# Mutations in a minibinder against a DUF5619 domain-containing protein

The target was a DUF5619 domain-containing protein from a Deltaproteobacteria bacterium.

Target sequence: MKITVEVRIPDKDISFDEARALAESVASVYSDDPMLLAWYDRQNDRFFPQVTCCDCGDGRPTWEIYADSRGASVKVVDNDGDYVFLFI

Starting binder sequence: NLRRYSVTELKEPAIKMLPAILRALEGYKPKSVEILVKEEYPEQFKDYPDIIIQIDVEVEEEEENN

The two are predicted to dock like this:
């Protein structure tokens, strides 16, 4: 089971560090020590981990496929995907 | 004693998240927060749904205080 939390603050230009802090706060509800598995920063077109191999055909980004394969349980999406964070 | 928050639908996961979300958002001084919880059953036959919590935040503009 994965919980997806979509947070929209359209009137605010959130930095990556602010978005990460918010995402960690949200993930802490379900995990005492959430571990960040993957992230995507659309604002700067960057993502982690830098995995180039993809599971072609399911339509998910490589960073999400990676996190899901590692057991990601919380996904936090900021401002319609400007930032995405995946935790276990 | 609280900022005005709108809650359309809540489920237990969203209720557990609300205090942490509100604390994380206090720096943005939210004017309203709307939370919608959805259950999605993917096409496969899982025993449990995916849970989606949508949080829409309207923030105060701090350019004028009289």
């Amino acid at each position: 089971m994965k919980i997806t939390v979509e947070v929209r603050i359209p009137d605010k230009d959130i930095s990556f560090d602010e978005a990460r802090a918010l995402a960690e706060s949200v993930a802490s509800v379900y995990s005492d020590d959430p571990m960040l598995l993957a992230w995507y920063d659309r604002q700067n077109d960057r993502f982690f981990p830098q995995v180039t191999c993809c599971d072609c055909g399911d339509g998910r980004p490589t960073w999400e496929i990676y996190a899901d394969s590692r057991g990601a349980s919380v996904k936090v999406v900021d401002n319609d995907g400007d930032y995405v964070f995946l935790f276990i | 004693n609280l900022r005005r928050y709108s809650v359309t639908e809540l489920k237990e996961p969203a209720i557990k998240m609300l205090p942490a979300i509100l604390r994380a958002l206090e720096g943005y001084k939210p004017k309203s927060v709307e939370i919608l919880v959805k259950e999605e059953y993917p096409e496969q036959f899982k025993d449990y749904p995916d849970i989606i919590i949508q949080i829409d935040v309207e923030v105060e503009e701090e350019e004028e205080n009289n």

All structures and outcomes described here were predicted by computation, and none was measured in an experiment.

## Pro13→Asp + Gln54→Arg

In the starting binder, helix residue Pro13 rested against target Tyr30, and strand residue Gln54 hydrogen-bonded to target Glu6. The prediction was that the two mutations strengthened binding, and both were carried forward.

Arg54 formed a salt bridge with target Glu6, while Asp13 only grazed target Met1. The new charge pair was a plausible source of the gain, although neither mutation was tested alone.

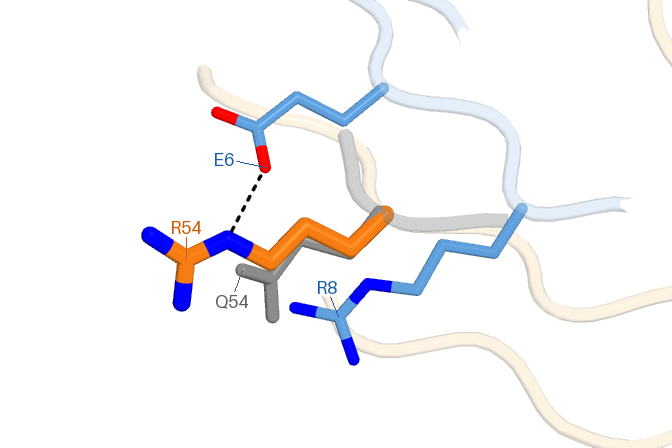
Gln54→Arg beside target Glu6 and Arg8, with the old side chain in gray, the new one in orange and target residues in blue. These views use one predicted model apiece and draw its polar contacts as dashes; the description keeps to bonds found in a majority of the models.

## Pro49→Leu

Binder loop residue Pro49 lay against target Lys2, Ile3 and Thr4. The leucine variant's computed binding was weaker than that of the best design so far.

Leu49 only brushed target Met1, and binder Asp50 lost its hydrogen bonds to target Lys2. Proline's rigid ring may have held the loop against the start of the target chain.

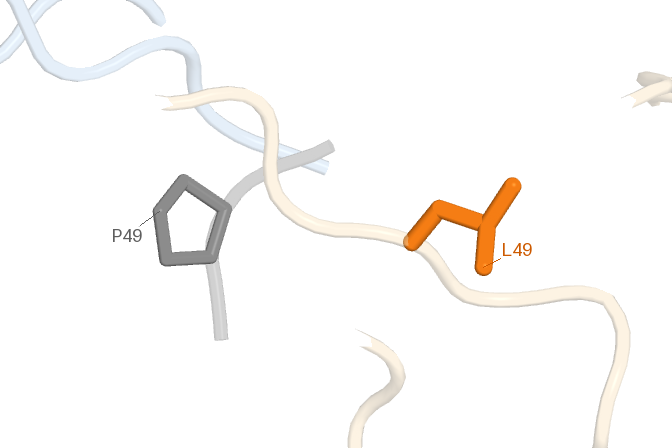
Pro49→Leu, with the earlier binder superimposed on the variant's pose.

## Ile53→Phe

Binder strand residue Ile53 touched target Ile3 and made backbone hydrogen bonds with target Thr4 and Glu6. Applied to the best design so far, Ile53→Phe was predicted to disfavor binding.

Phe53 kept these interactions and reached target Val5, but the binder shifted and its Leu25 left target Val7. The aromatic ring was probably too bulky to fit without disturbing packing elsewhere.

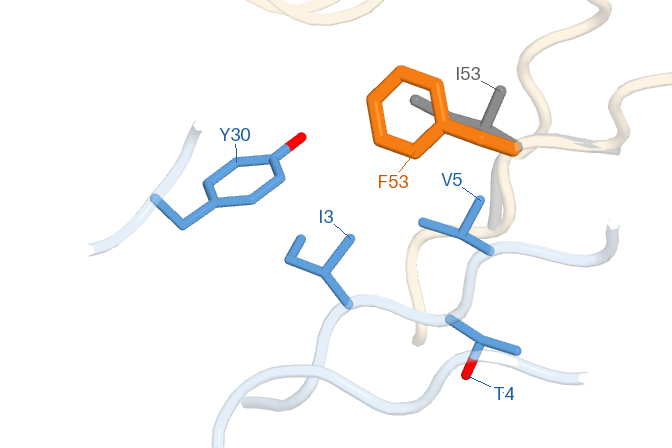
Ile53→Phe with target Ile3, Thr4, Val5 and Tyr30.

## Ile53→Arg

The same isoleucine, beside target Ile3, was next replaced with arginine. For this variant, binding was expected to be weaker than for the best design so far.

Arg53 made no stable contact, and the binder adopted a different pose. A long, charged side chain was likely a poor match for this nonpolar patch.

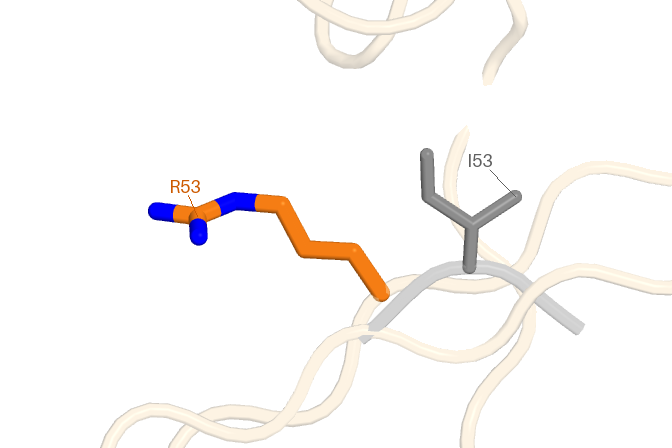
Ile53→Arg, with the earlier binder superimposed on the variant's pose.

## Leu25→Asp + Arg54→Asn

Binder helix residue Leu25 contacted target Val7 and Leu22, while Arg54 paired with target Glu6. Following the two mutations, the modelled complex showed impaired binding.

The binder sat differently, with Asp25 lacking a lasting contact and Asn54 just reaching target Arg8. Placing a charge against hydrophobic residues and removing the salt bridge could each have contributed.

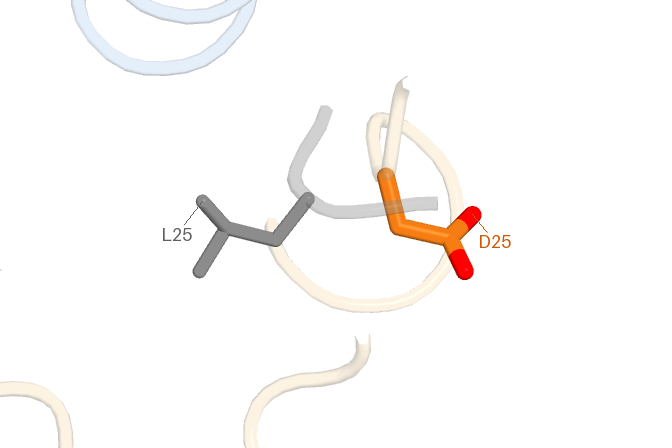
Leu25→Asp, with the earlier binder overlaid on the variant's pose.

## Arg54→Phe + Ile55→Gln

Next to the salt bridge from binder Arg54 to target Glu6, binder Ile55 shared backbone hydrogen bonds with target Glu6 and Arg8. Replacing both residues was predicted to weaken binding.

The pose changed, and neither new residue engaged the target consistently. Phenylalanine could not supply the charge, and glutamine made a nonpolar strand position polar, so either might have unsettled the strand pairing.

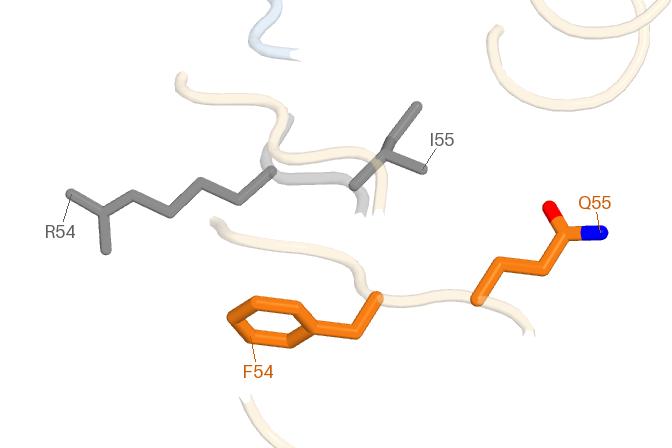
Arg54→Phe + Ile55→Gln, with the earlier binder overlaid on the variant's pose.

## Ile51→Asn + Arg54→Asn

Binder loop residue Ile51 touched target Met1 and Ile3 and bonded through its backbone to target Lys2 and Thr4; Arg54 bridged to target Glu6. The double-asparagine variant's computed binding fell below that of the best design so far.

The binder docked differently, and neither asparagine held a contact. The loss could have arisen from the loop packing, the charge pair or both.

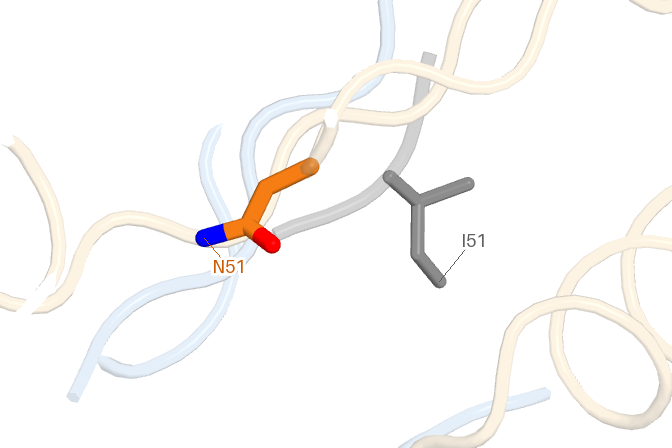
Ile51→Asn, with the earlier binder superimposed on the variant's pose.

## Asp50→Val + Ile55→Val

Binder loop residue Asp50 touched target Met1 and hydrogen-bonded to the backbone of target Lys2, while Ile55 paired with target Glu6 and Arg8. Together, the two valines disfavored binding in the prediction.

Val55 retained the backbone bonds, but Val50 only skimmed target Lys2 and Thr4, and binder Pro49 lost contact with target Lys2 and Ile3. This suggested a loosened loop, without excluding a cost from the smaller side chain at position 55.

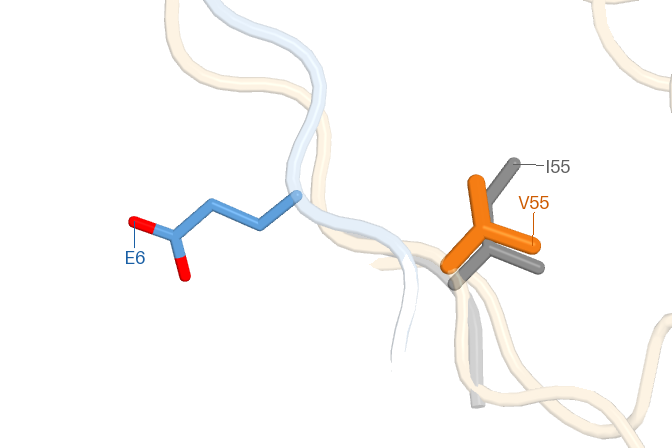
Ile55→Val with target Glu6.

## Ile51→Asn

This design changed only binder Ile51, which lay against target Met1 and Ile3 and bonded to target Lys2 and Thr4. Binding was expected to be stronger than for the best design so far, and the mutation was carried forward.

Asn51 kept the contact with target Ile3 and the backbone bond to target Thr4. The binder shifted, so that its Asp13 met target Val29 and hydrogen-bonded to target Tyr30, although some other helix contacts were lost. Asparagine's tolerance of loop geometries may have allowed this reseating. The result also implicated Arg54→Asn, alone or in combination, in the earlier double-asparagine outcome.

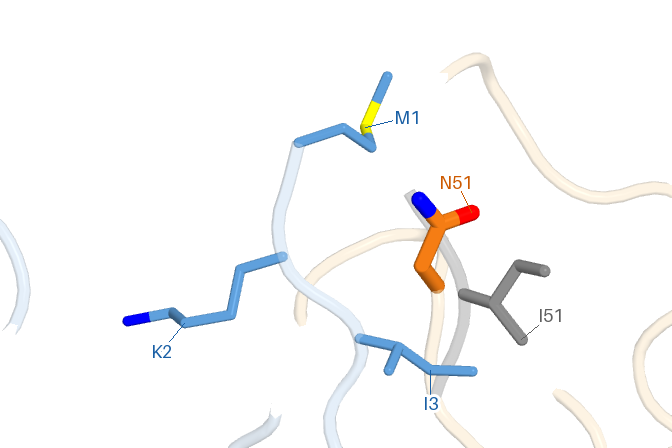
Ile51→Asn with target Met1, Lys2 and Ile3.

## Ala20→Asp

Binder helix residue Ala20 made only marginal contact with target Ser25. Following the mutation, the complex showed essentially unchanged predicted binding, and alanine was retained.

Asp20 pressed against target Ser25 and made a backbone hydrogen bond with it, while binder Ile21 lost contact with target Val26. The polar gain and nonpolar loss may have cancelled.

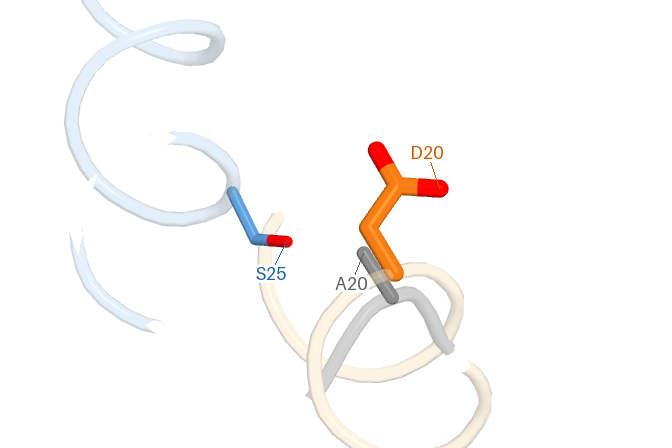
Ala20→Asp with target Ser25.

## Ile21→His + Ile53→Leu

Binder Ile21 sat against Leu22 and Val26 on the target helix, and binder Ile53 against Ile3 and Val5 on the target strand. The prediction was that this pair greatly weakened binding.

The binder could not be placed reliably, so no new contacts could be assigned. Polar histidine and the differently branched leucine might each have disrupted the hydrophobic packing.

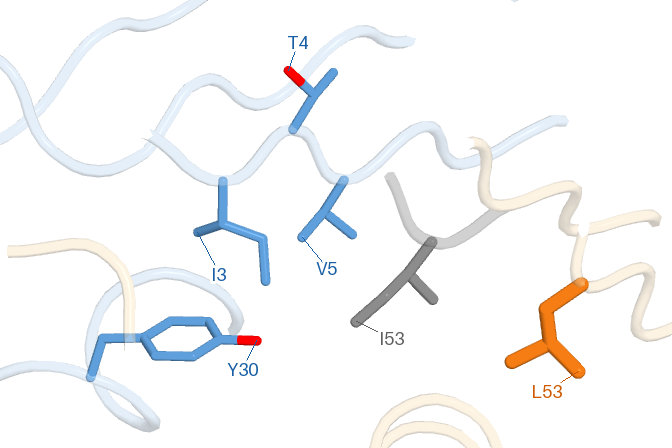
Ile53→Leu, with the variant laid onto the earlier design's pose beside target Ile3, Thr4, Val5 and Tyr30.

## Tyr5→Thr + Asp56→Asn

Binder loop residue Tyr5 leaned on target Tyr30, and strand residue Asp56 formed a salt bridge with target Arg8. This variant's modelled binding was weaker than that of the best design so far.

Thr5 had no persistent contact, and Asn56 still touched target Arg8 but without the salt bridge. Losing the aromatic contact, the charge pair or both probably accounted for the decline.

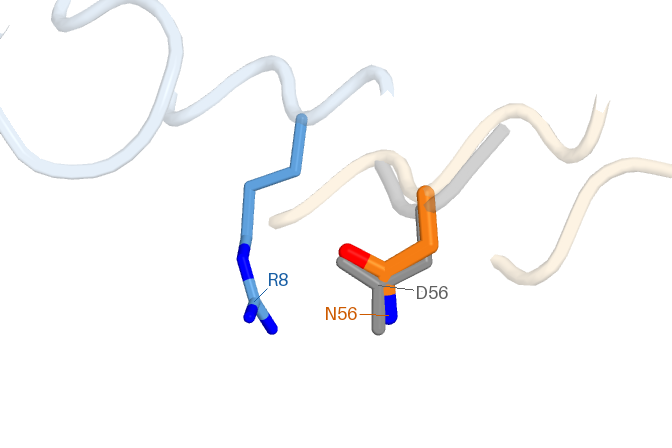
Asp56→Asn with target Arg8.

## Val57→Ala

Val57, toward the end of the binder strand, shared a backbone hydrogen bond with target Arg8. Applied to the best design so far, Val57→Ala strongly disfavored predicted binding.

Ala57 lost that bond and the pose shifted. Some helix contacts appeared, but the hydrogen bonds from binder Asp13 and Tyr28 to target Tyr30 and Glu18, respectively, disappeared. Alanine favors strands less than β-branched valine does, so this end of the pairing may have frayed.

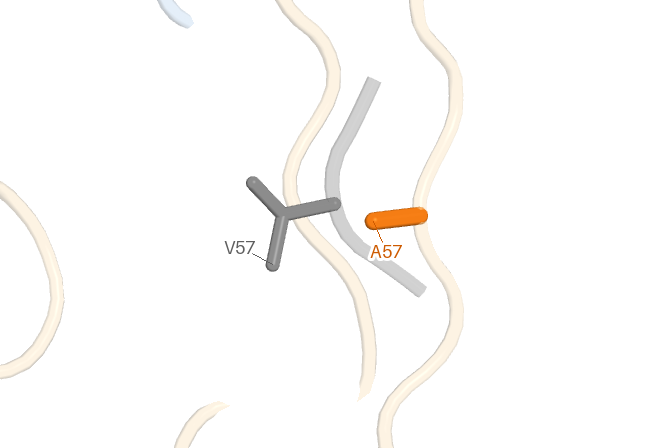
Val57→Ala, with the earlier binder overlaid on the variant's pose.

## Ala24→Thr

Binder helix residue Ala24 touched target Leu22. For the threonine variant, binding was expected to be on par with the best design so far, and the mutation was not kept.

Thr24 made a backbone hydrogen bond with target Lys12 in place of the earlier packing, apparently an even exchange.

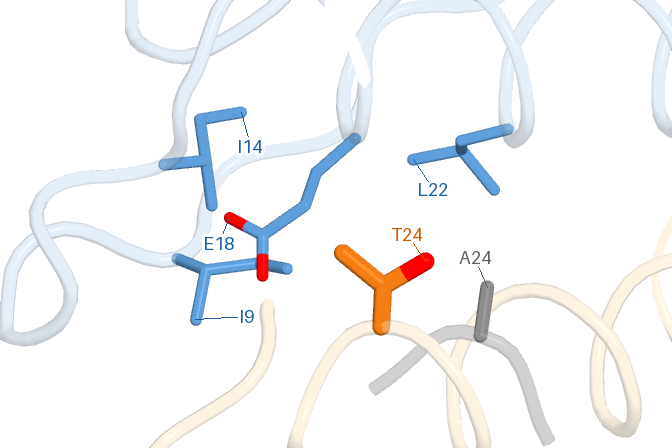
Ala24→Thr with target Ile9, Ile14, Glu18 and Leu22.

## Gln44→Leu + Val57→Ile

Binder loop residue Gln44 had no regular target contact, while Val57 bonded to the backbone of target Arg8. Following both mutations, the modelled complex showed improved binding, and the pair was carried forward.

Leu44 likewise made no stable contact, and Ile57 kept the backbone bond. Binder Tyr48 gained packing and a hydrogen bond with target Glu6, while binder Ile21 left target Val26. Isoleucine preserved β-branching, but the mutated residues' own contacts did not explain the gain, and neither could be credited alone.

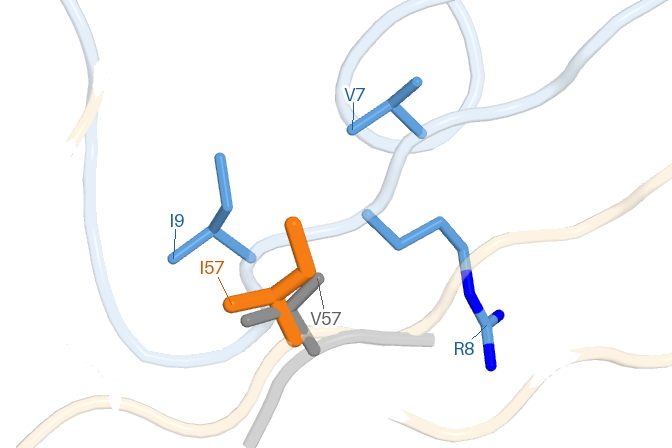
Val57→Ile with target Val7, Arg8 and Ile9.

## Ile55→Pro

Ile55, in the middle of the binder strand, paired with the backbone of target Glu6 and Arg8. Proline here was predicted to weaken binding severely.

Pro55 held no contact, and the binder took another pose. Proline lacks an amide hydrogen and restricts backbone geometry, which probably broke the strand pairing.

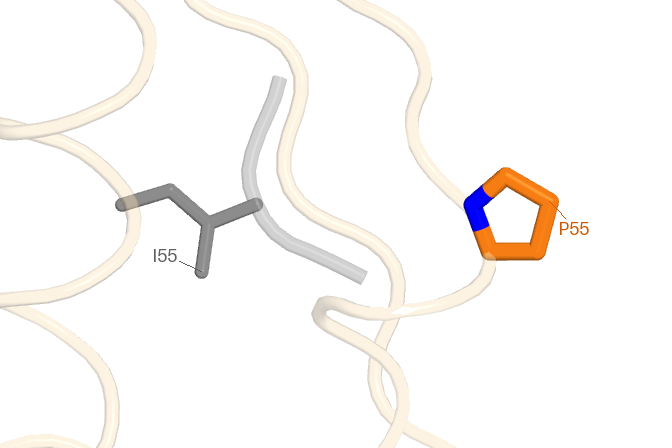
Ile55→Pro, with the earlier binder superimposed on the variant's pose.

## Thr8→Asp

Binder helix residue Thr8 had no consistent contact with the target. The aspartate variant's computed binding roughly matched that of the best design so far, and threonine was retained.

Asp8 also stayed out of the interface, which likely explained why the added charge mattered little.

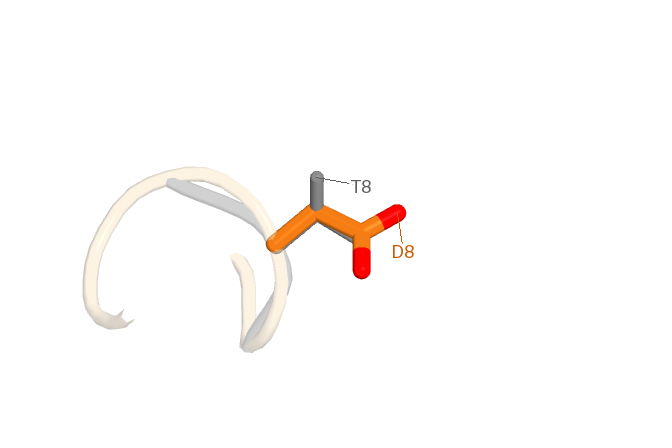
Close-up of Thr8→Asp in the binder.

## Ile55→Leu

Binder Ile55, with its backbone bonds to target Glu6 and Arg8, was changed to leucine. The mutation was binding-neutral in the prediction and was not adopted.

Leu55 preserved the bonds, although binder Asp56 lost its packing against target Arg8. An intact backbone seemed to matter more here than the branching of the nonpolar side chain.

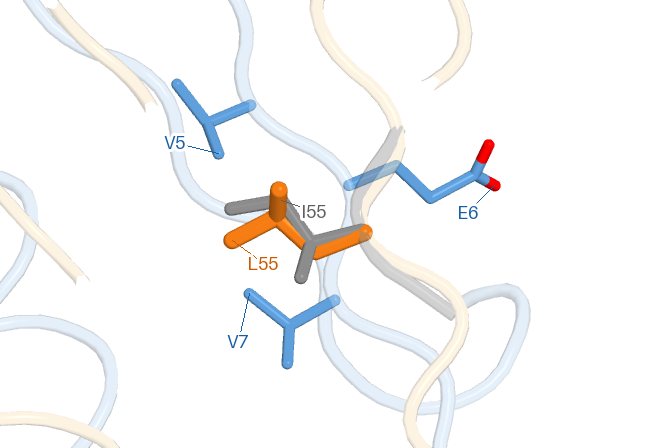
Ile55→Leu with target Val5, Glu6 and Val7.

## Ile53→Val + Glu58→Lys

Binder Ile53 contacted target Ile3 and Val5, whereas Glu58, farther along the binder strand, had no stable partner on the target. For this variant, binding was expected to be weaker than for the best design so far.

Val53 kept its backbone bonds and touched target Val5 but no longer reached target Ile3. Lys58 made no lasting contact, and binder Tyr48 separated from target Glu6. Valine may have been too short, though the charge reversal could also have contributed.

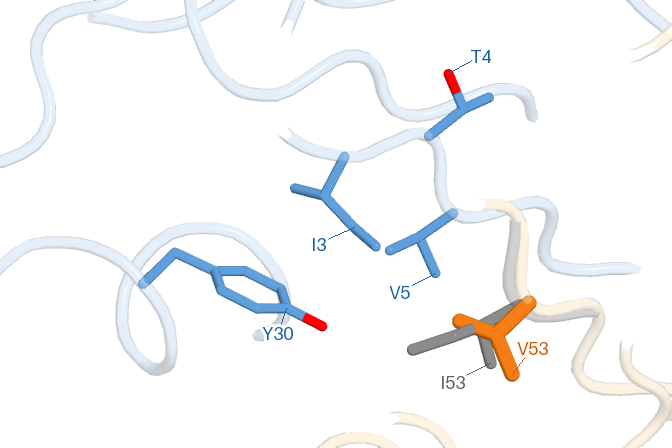
Ile53→Val with target Ile3, Thr4, Val5 and Tyr30.

## Pro13→Asp + Gln44→Leu + Ile51→Asn + Gln54→Arg + Val57→Ile

The best design overall combined these five mutations. Its predicted binding was far stronger than that of the starting binder, and its interface was modelled with confidence.

Final binder sequence: NLRRYSVTELKEDAIKMLPAILRALEGYKPKSVEILVKEEYPELFKDYPDNIIRIDIEVEEEEENN

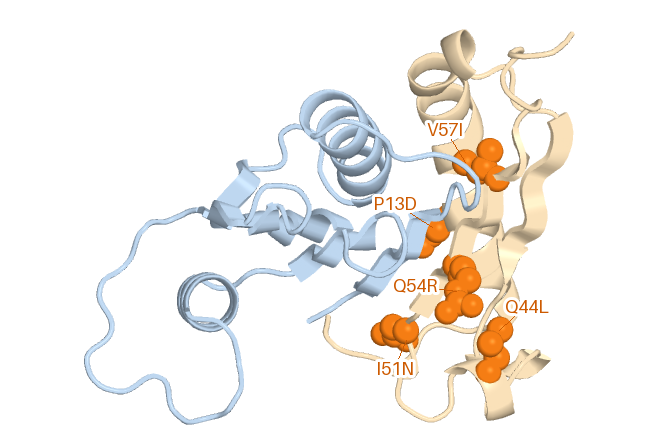
The final complex, with the target in pale blue, the binder in pale orange and side chains that differ from the start as orange spheres.

The predictions favored a binder whose residues 51, 53, 55 and 57 paired through the backbone with target Thr4, Glu6 and Arg8. Asparagine was preferred at 51, and isoleucine at 53 against target Ile3 and Val5. Isoleucine or leucine served at 55, and a β-branched residue at 57. Between them, binder Arg54 and Asp56 complemented the charges of target Glu6 and Arg8; every design that removed either charge fared worse, although each carried a second mutation.

The binder helix supplied the rest of the main interface. Its nonpolar Met17, Ile21 and Leu25 covered target Val5, Ile9, Leu22, Val26, Val29 and Tyr30, flanked by hydrogen bonds from binder Asp13 to target Tyr30 and from binder Tyr28 to target Glu18. Binder positions 8, 20 and 24 tolerated the polar residues tried.

The predictions argued most strongly against proline at binder position 55, alanine at 57, and histidine at 21 combined with leucine at 53. They also disfavored an aromatic or charged side chain at 53 and leucine in place of the loop proline at 49.